The target was the UPF0201 protein CSUB_C1074 from Caldiarchaeum subterraneum: MNLSATVTAPVNFTEDEEKVAKALLNIFPKAVLIQKGDGKVVAHVEGTAGFEKLRMIIRSRRIRNTVRALLNKGLRDNTVTFYLNKQAASVGKVSFFEEGEVMALGPITVVVETDEPKKFIEWLTE

The starting binder was a nanobody (VHH): QVQLQESGGGLVQAGGSLRLSCAASGSTLRFKIVGWYRQAPGKEREFVAGITSGDYTKYADSVKGRFTISRDNAKNTVYLQMNSLKPEDTAVYYCAVPNPRSRYFDSPDGDDYYYWGQGTQVTVSS

The site lay mainly on target strands, around Ser4 to Thr6, Val32 to Gln35, Lys40 to Glu46 and Glu113, and extended into adjoining loops. Facing it were binder residues 30 to 33 of CDR1, Thr52, Ser53 and Tyr56 of CDR2, and Arg103 and Phe105 of CDR3, numbered sequentially and not by an antibody scheme. All structures and binding outcomes were predicted by computer, and none was measured. Each trial was built on and compared with the best design so far, called the reference.

Trial 1 introduced T52N/S102G. Binder Thr52 had rested against target Ile34, while Ser102 in CDR3 only grazed target Val32. Predicted affinity rose, and the variant became the reference. Asn52 kept the Ile34 contact and hydrogen-bonded to target Thr6 and His44, and the backbone of binder Phe31 also bonded to His44. The amide probably suited these polar neighbours, although the two replacements were not tested separately.

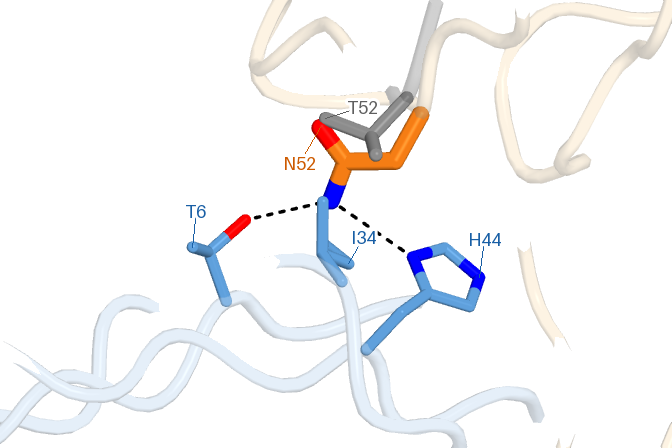
T52N beside target Thr6, Ile34 and His44, with the old side chain gray, the new one orange and target residues blue. Each close-up shows one of several predicted models, with close polar atoms joined by dashes; the text counts only contacts that most of the models share.

Trial 2, N52Q/K58V, altered that asparagine along with Lys58 in CDR2, which brushed target Ile34. The variant ranked far lower and could not be placed reliably on the target. Glutamine's extra methylene may have carried the amide out of register with target Thr6 and His44.

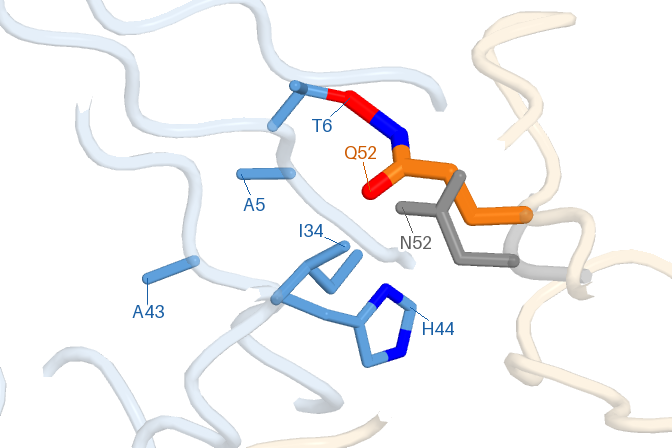
N52Q near target Thr6, Ile34 and His44.

In trial 3, K32N/I33F changed binder Lys32, which formed a salt bridge with target Glu46, and Ile33, which lay against target Val32 and His44. Predicted affinity fell sharply, leaving no dependable model of the complex. Loss of the charge, the bulk of the ring, or both could have been responsible.

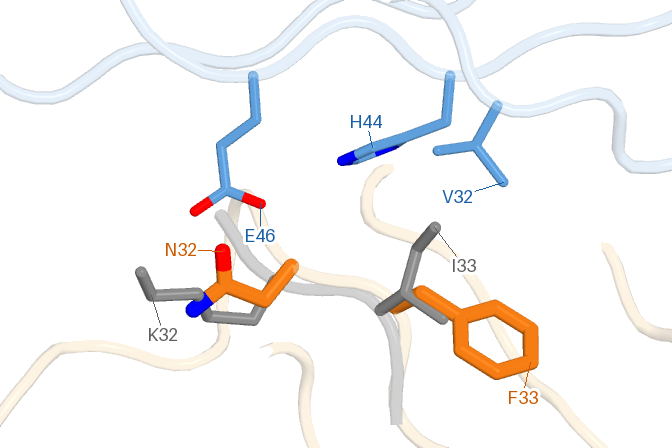
K32N/I33F laid onto the reference pose, with target Val32, His44 and Glu46.

Trial 4 made K32R/F105L, replacing the lysine paired with target Glu46 and the CDR3 phenylalanine that met target Ile34. The result was expected to be a stronger binder and was carried forward. Arg32 preserved the salt bridge, while Leu105 touched target Val32 and Ile34 and formed a main-chain hydrogen bond with target Leu33. The backbones of binder Ile33 and Gly102 gained bonds to target Glu46 and Ala31, respectively, although Arg103 lost contact with target Leu25. Together the replacements may have let the loops settle closer to the strands.

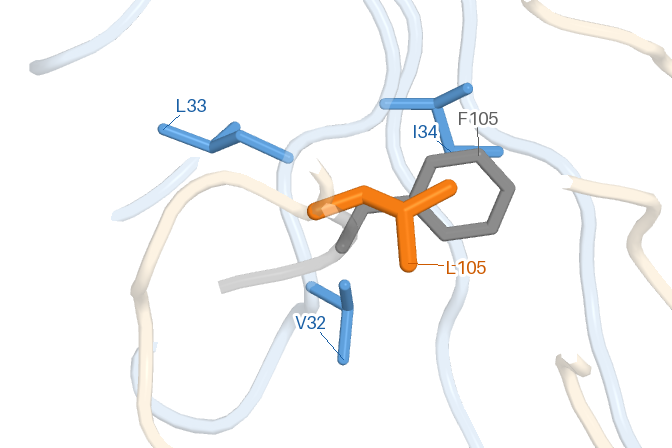
F105L beside target Val32, Leu33 and Ile34.

Trial 5 tested F31L/R101G. Binder Phe31 sat among target Asn2, Leu3, Ser4, Glu113 and Thr114, whereas Arg101 in CDR3 skimmed the target loop from Pro29 to Ala31. The pair was expected to reduce affinity greatly, and no trustworthy binding mode emerged. Leucine may have covered the patch less well than a flat ring, and glycine may have loosened CDR3.

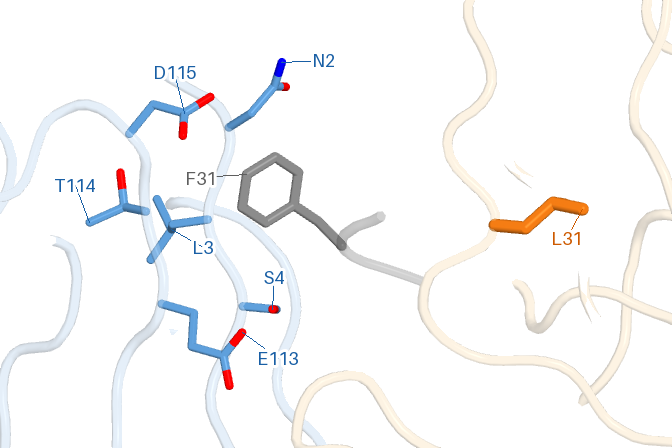
F31L laid onto the reference pose, with target Asn2 to Ser4 and Glu113 to Asp115.

In trial 6, F31A/Y56P replaced the same phenylalanine and binder Tyr56, which lay across target Ile34, Gln35 and Val42. This design ranked much lower, with its position unresolved. Removing two rings presumably cost considerable packing, and proline could also have distorted CDR2.

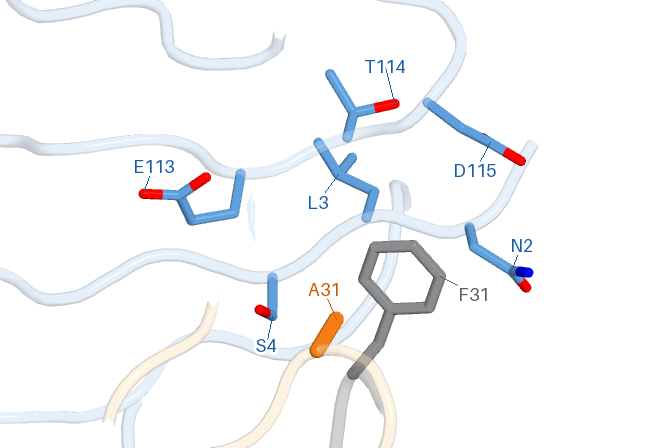
F31A near target Asn2, Leu3, Ser4, Glu113 and Thr114.

Trial 7, R32L/Y56K, exchanged the binder's partner for target Glu46 and the tyrosine over target Ile34 and Val42. A far weaker binder was expected, and its contacts could not be assigned. Leucine could form no salt bridge, and lysine was probably a poor substitute for a ring near target Lys40.

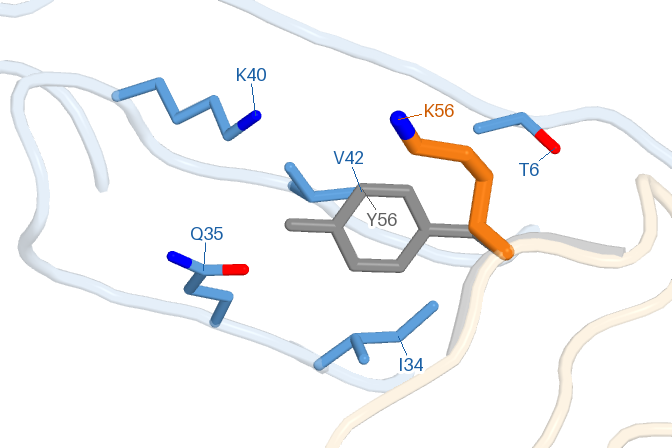
Y56K laid onto the reference pose, with target Ile34, Gln35, Lys40 and Val42.

Trial 8 applied I33K/L105I to two binder residues that both touched target Val32 and Ile34. Predicted affinity fell steeply, with no convincing arrangement of the chains. A charge on this nonpolar patch was likely costly, though branching close to the backbone at position 105 may also have interfered.

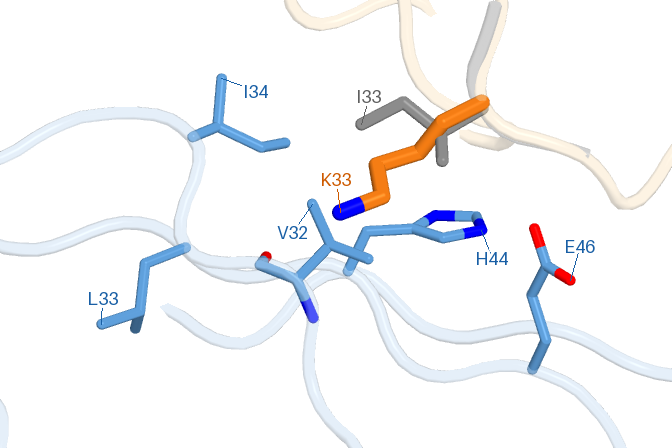
I33K laid onto the reference pose, with target Val32, Ile34 and His44.

In trial 9, F31Y/G102Y changed binder Phe31, beside target Ser4 and Glu113, and Gly102, whose backbone bonded to target Ala31. The variant ranked far lower and had no reliable pose. There may have been too little room for the added hydroxyl, or for a large side chain in place of glycine.

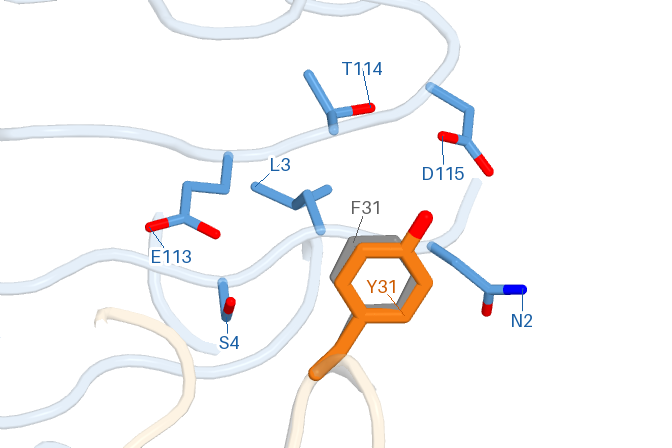
F31Y laid onto the reference pose, with target Asn2 to Ser4 and Glu113 to Asp115.

Trial 10 introduced F31H/I33L, at that phenylalanine and at the isoleucine touching target Val32, Ile34 and His44. These replacements were expected to enhance affinity, and both entered the reference. His31 lost contact with target Thr114 but hydrogen-bonded to the side chain and backbone of target Ser4. Binder Leu33 retained the packing and added a backbone bond to target His44, while Lys58 bonded to target Gln35. Either replacement could have helped, since each added polar contacts while keeping a similar shape.

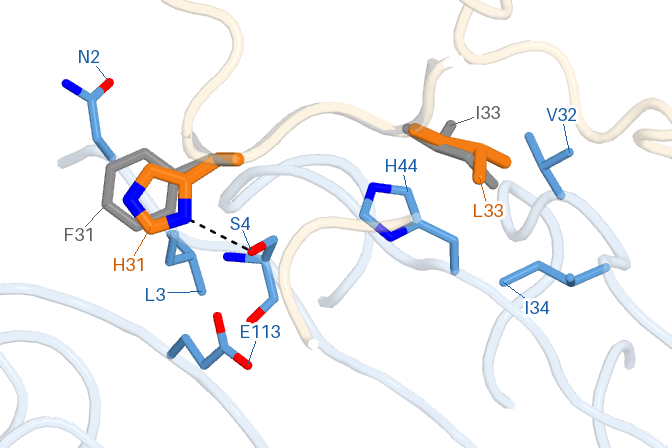
F31H/I33L with target Ser4, Val32, Ile34 and His44.

Trial 11, L33N/Y56S, replaced binder Leu33, on target Val32, Ile34 and His44, and Tyr56, which now also reached target Lys40. Predicted affinity fell substantially, and the complex could not be modelled with confidence. Small polar side chains probably left the nonpolar surface poorly covered.

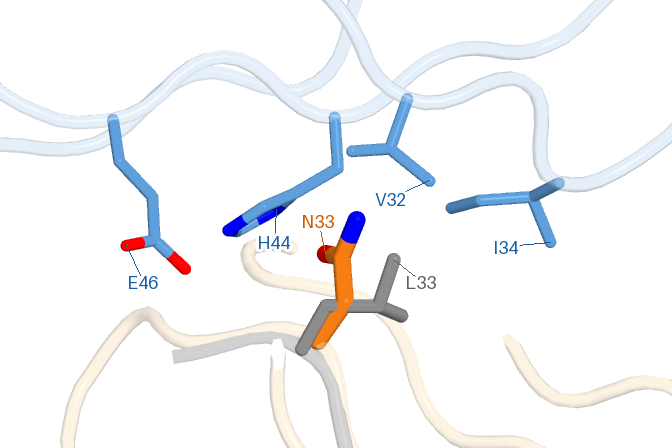
L33N laid onto the reference pose, with target Val32, Ile34 and His44.

In trial 12, H31M/R32N altered the binder residues bonded to target Ser4 and Glu46. The variant was expected to be a weaker binder. Met31 made no persistent contact, and Asn32 hydrogen-bonded to target Asn2 and Glu46. Binder Arg30 lost its salt bridge to target Asp115, and binder Leu33 lost its backbone bonds to target His44 and Glu46. The new neutral bonds apparently did not make up for the loosening of CDR1.

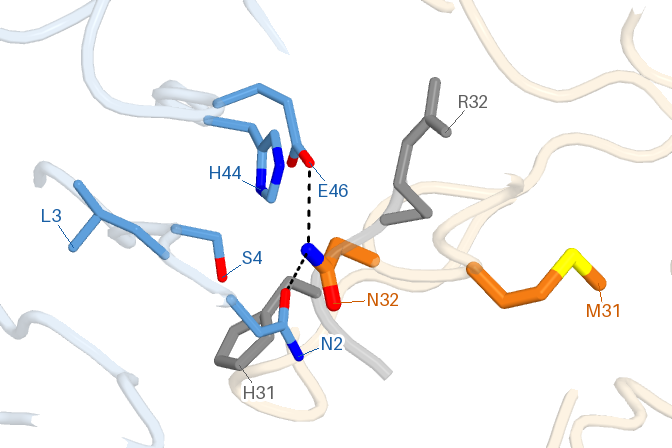
H31M/R32N near target Asn2, Ser4 and Glu46, with the reference laid onto the new pose.

Trial 13 made N52A/K58A, where binder Asn52 had bonded to target Thr6 and His44, and Lys58 to target Gln35. The design ranked lower. Ala52 still touched His44 and Ala58 grazed target Ile34, but those hydrogen bonds were gone, as was the one from the binder's His31 backbone to His44. The losses seemingly outweighed new contacts between binder Ser53 and target Ser4 and Ala5.

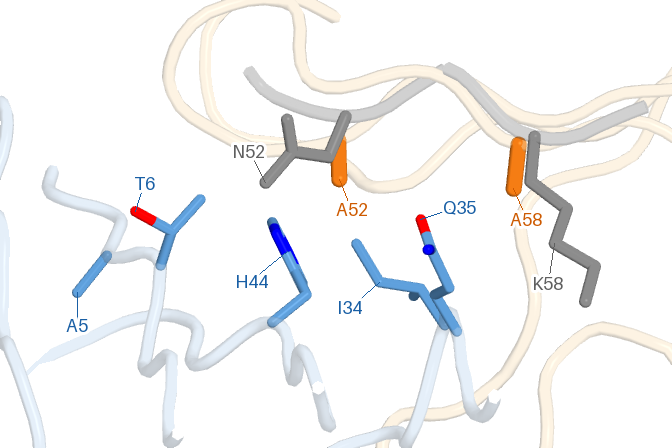
N52A/K58A with target Thr6, Ile34, Gln35 and His44.

Trial 14 changed the same two hydrogen-bonding residues through N52Q/K58M. This was expected to reduce affinity markedly, and no clear pose was found. Glutamine had now fared poorly alongside two different residues at position 58, suggesting, without proving, a limit on length at position 52.

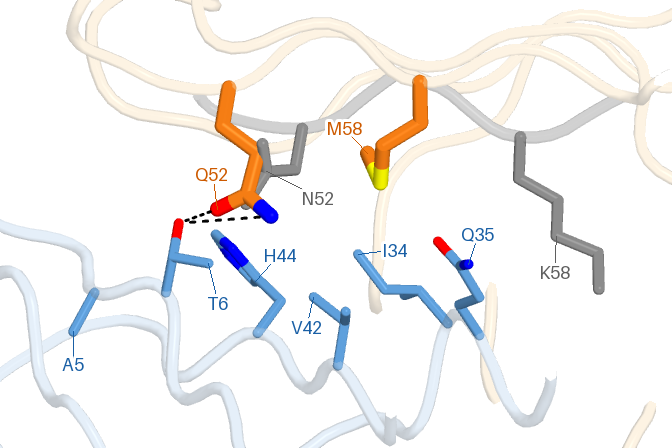
N52Q/K58M with target Thr6, Ile34, Gln35 and His44.

Trial 15, H31F/G110A, replaced the histidine bonded to target Ser4 and a CDR3 glycine with no lasting target contact. Predicted affinity rose, making this the reference. Phe31 gave up the Ser4 hydrogen bonds and regained target Thr114, while binder Pro100 and Arg103 picked up contacts with target Lys30 and Leu25, respectively. Ala110 made no steady contact but may have shaped CDR3, so the gain could not be assigned to phenylalanine alone.

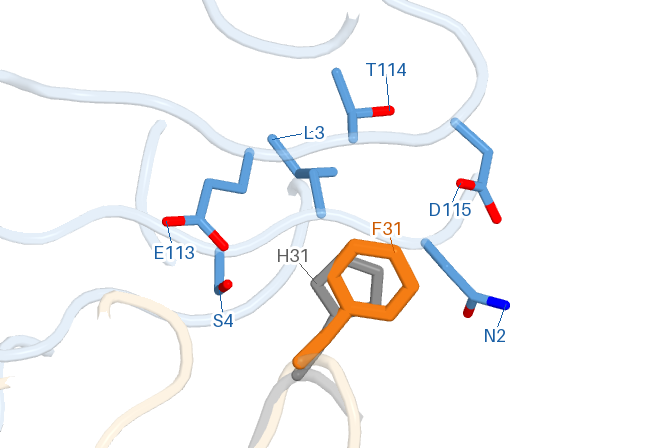
H31F among target Asn2, Leu3, Ser4, Glu113 and Thr114.

In trial 16, L33R/G54I changed binder Leu33, against target Val32, Ile34 and His44, and Gly54 in CDR2, which lightly touched target Thr6 and Glu113. The variant ranked far lower, and its placement was uncertain. Arginine's charge may have been hard to bury, and isoleucine may have crowded CDR2.

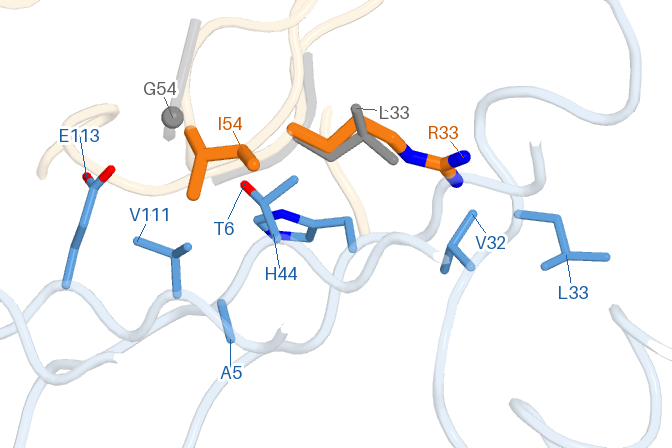
L33R/G54I laid onto the reference pose, with target Thr6, Val32, His44 and Glu113.

Trial 17, L33V/Y56Q, involved the same leucine and binder Tyr56, which covered target Ile34, Lys40 and Val42 and hydrogen-bonded to target Gln35. A much weaker binder was expected, with no dependable contacts to inspect. Valine's shorter reach and the missing ring plausibly thinned the packing around target Ile34.

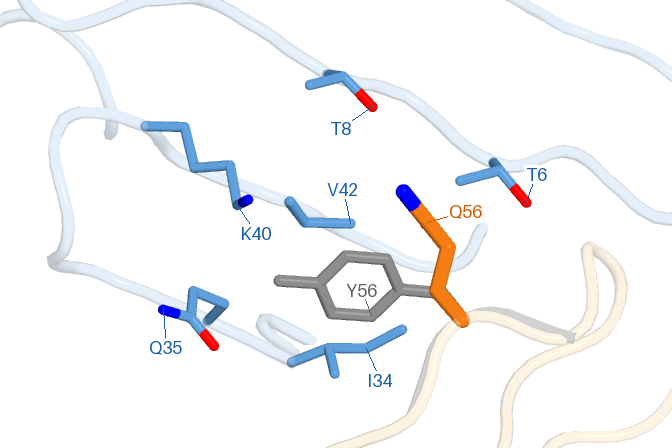
Y56Q laid onto the reference pose, with target Ile34, Gln35, Lys40 and Val42.

Trial 18 tested L33F/S53L, replacing that leucine and binder Ser53, which hydrogen-bonded to target Ser4. Predicted affinity fell by a wide margin, and no reliable complex was obtained. Both larger side chains may have crowded the interface, and leucine lacked serine's bonding hydroxyl.

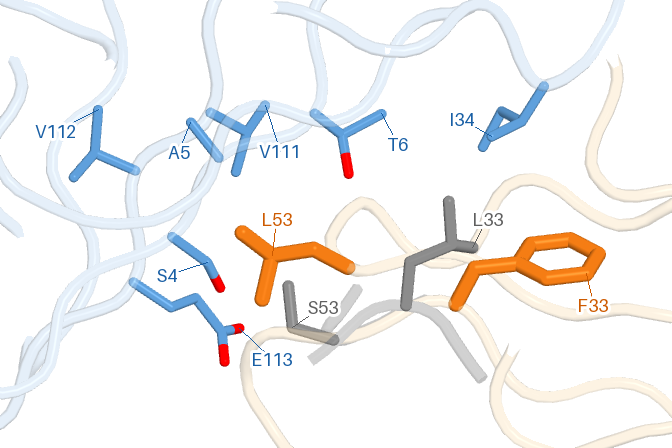
L33F/S53L with target Ser4, Thr6, Ile34 and Glu113.

The best design came from trial 15, carried K32R/I33L/T52N/S102G/F105L/G110A and had a confidently modelled interface. It ranked far higher than the start, and its sequence was: QVQLQESGGGLVQAGGSLRLSCAASGSTLRFRLVGWYRQAPGKEREFVAGINSGDYTKYADSVKGRFTISRDNAKNTVYLQMNSLKPEDTAVYYCAVPNPRGRYLDSPDADDYYYWGQGTQVTVSS

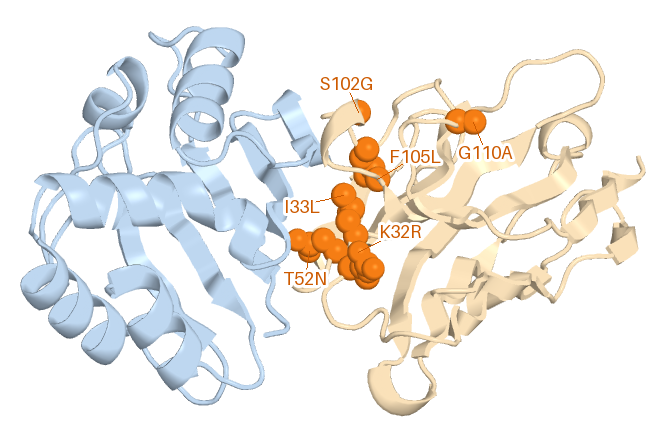
The final complex, with the target pale blue, the binder pale orange and side chains differing from the start as orange spheres.

Overall, the predictions favored a binder that covered target Val32, Ile34 and His44 and surrounded them with polar contacts. In CDR1 this meant positive charges at positions 30 and 32, facing target Asp115 and Glu46, a phenylalanine or histidine ring at 31, and leucine or isoleucine at 33. In CDR2 it meant Asn52 for target Thr6 and His44, Ser53 for target Ser4, and Tyr56 across target Ile34, Gln35 and Val42. In CDR3, the preferred designs had Gly102 and Leu105, with main-chain hydrogen bonding to target Leu33.

The predictions disfavored designs that removed the ring at binder position 31 or 56, put tyrosine at 31 and 102, neutralized 32, or put glutamine or alanine at 52. The same held for charged, polar, aromatic or shorter side chains at 33. Because every trial combined two replacements, these preferences for single positions remained inferences.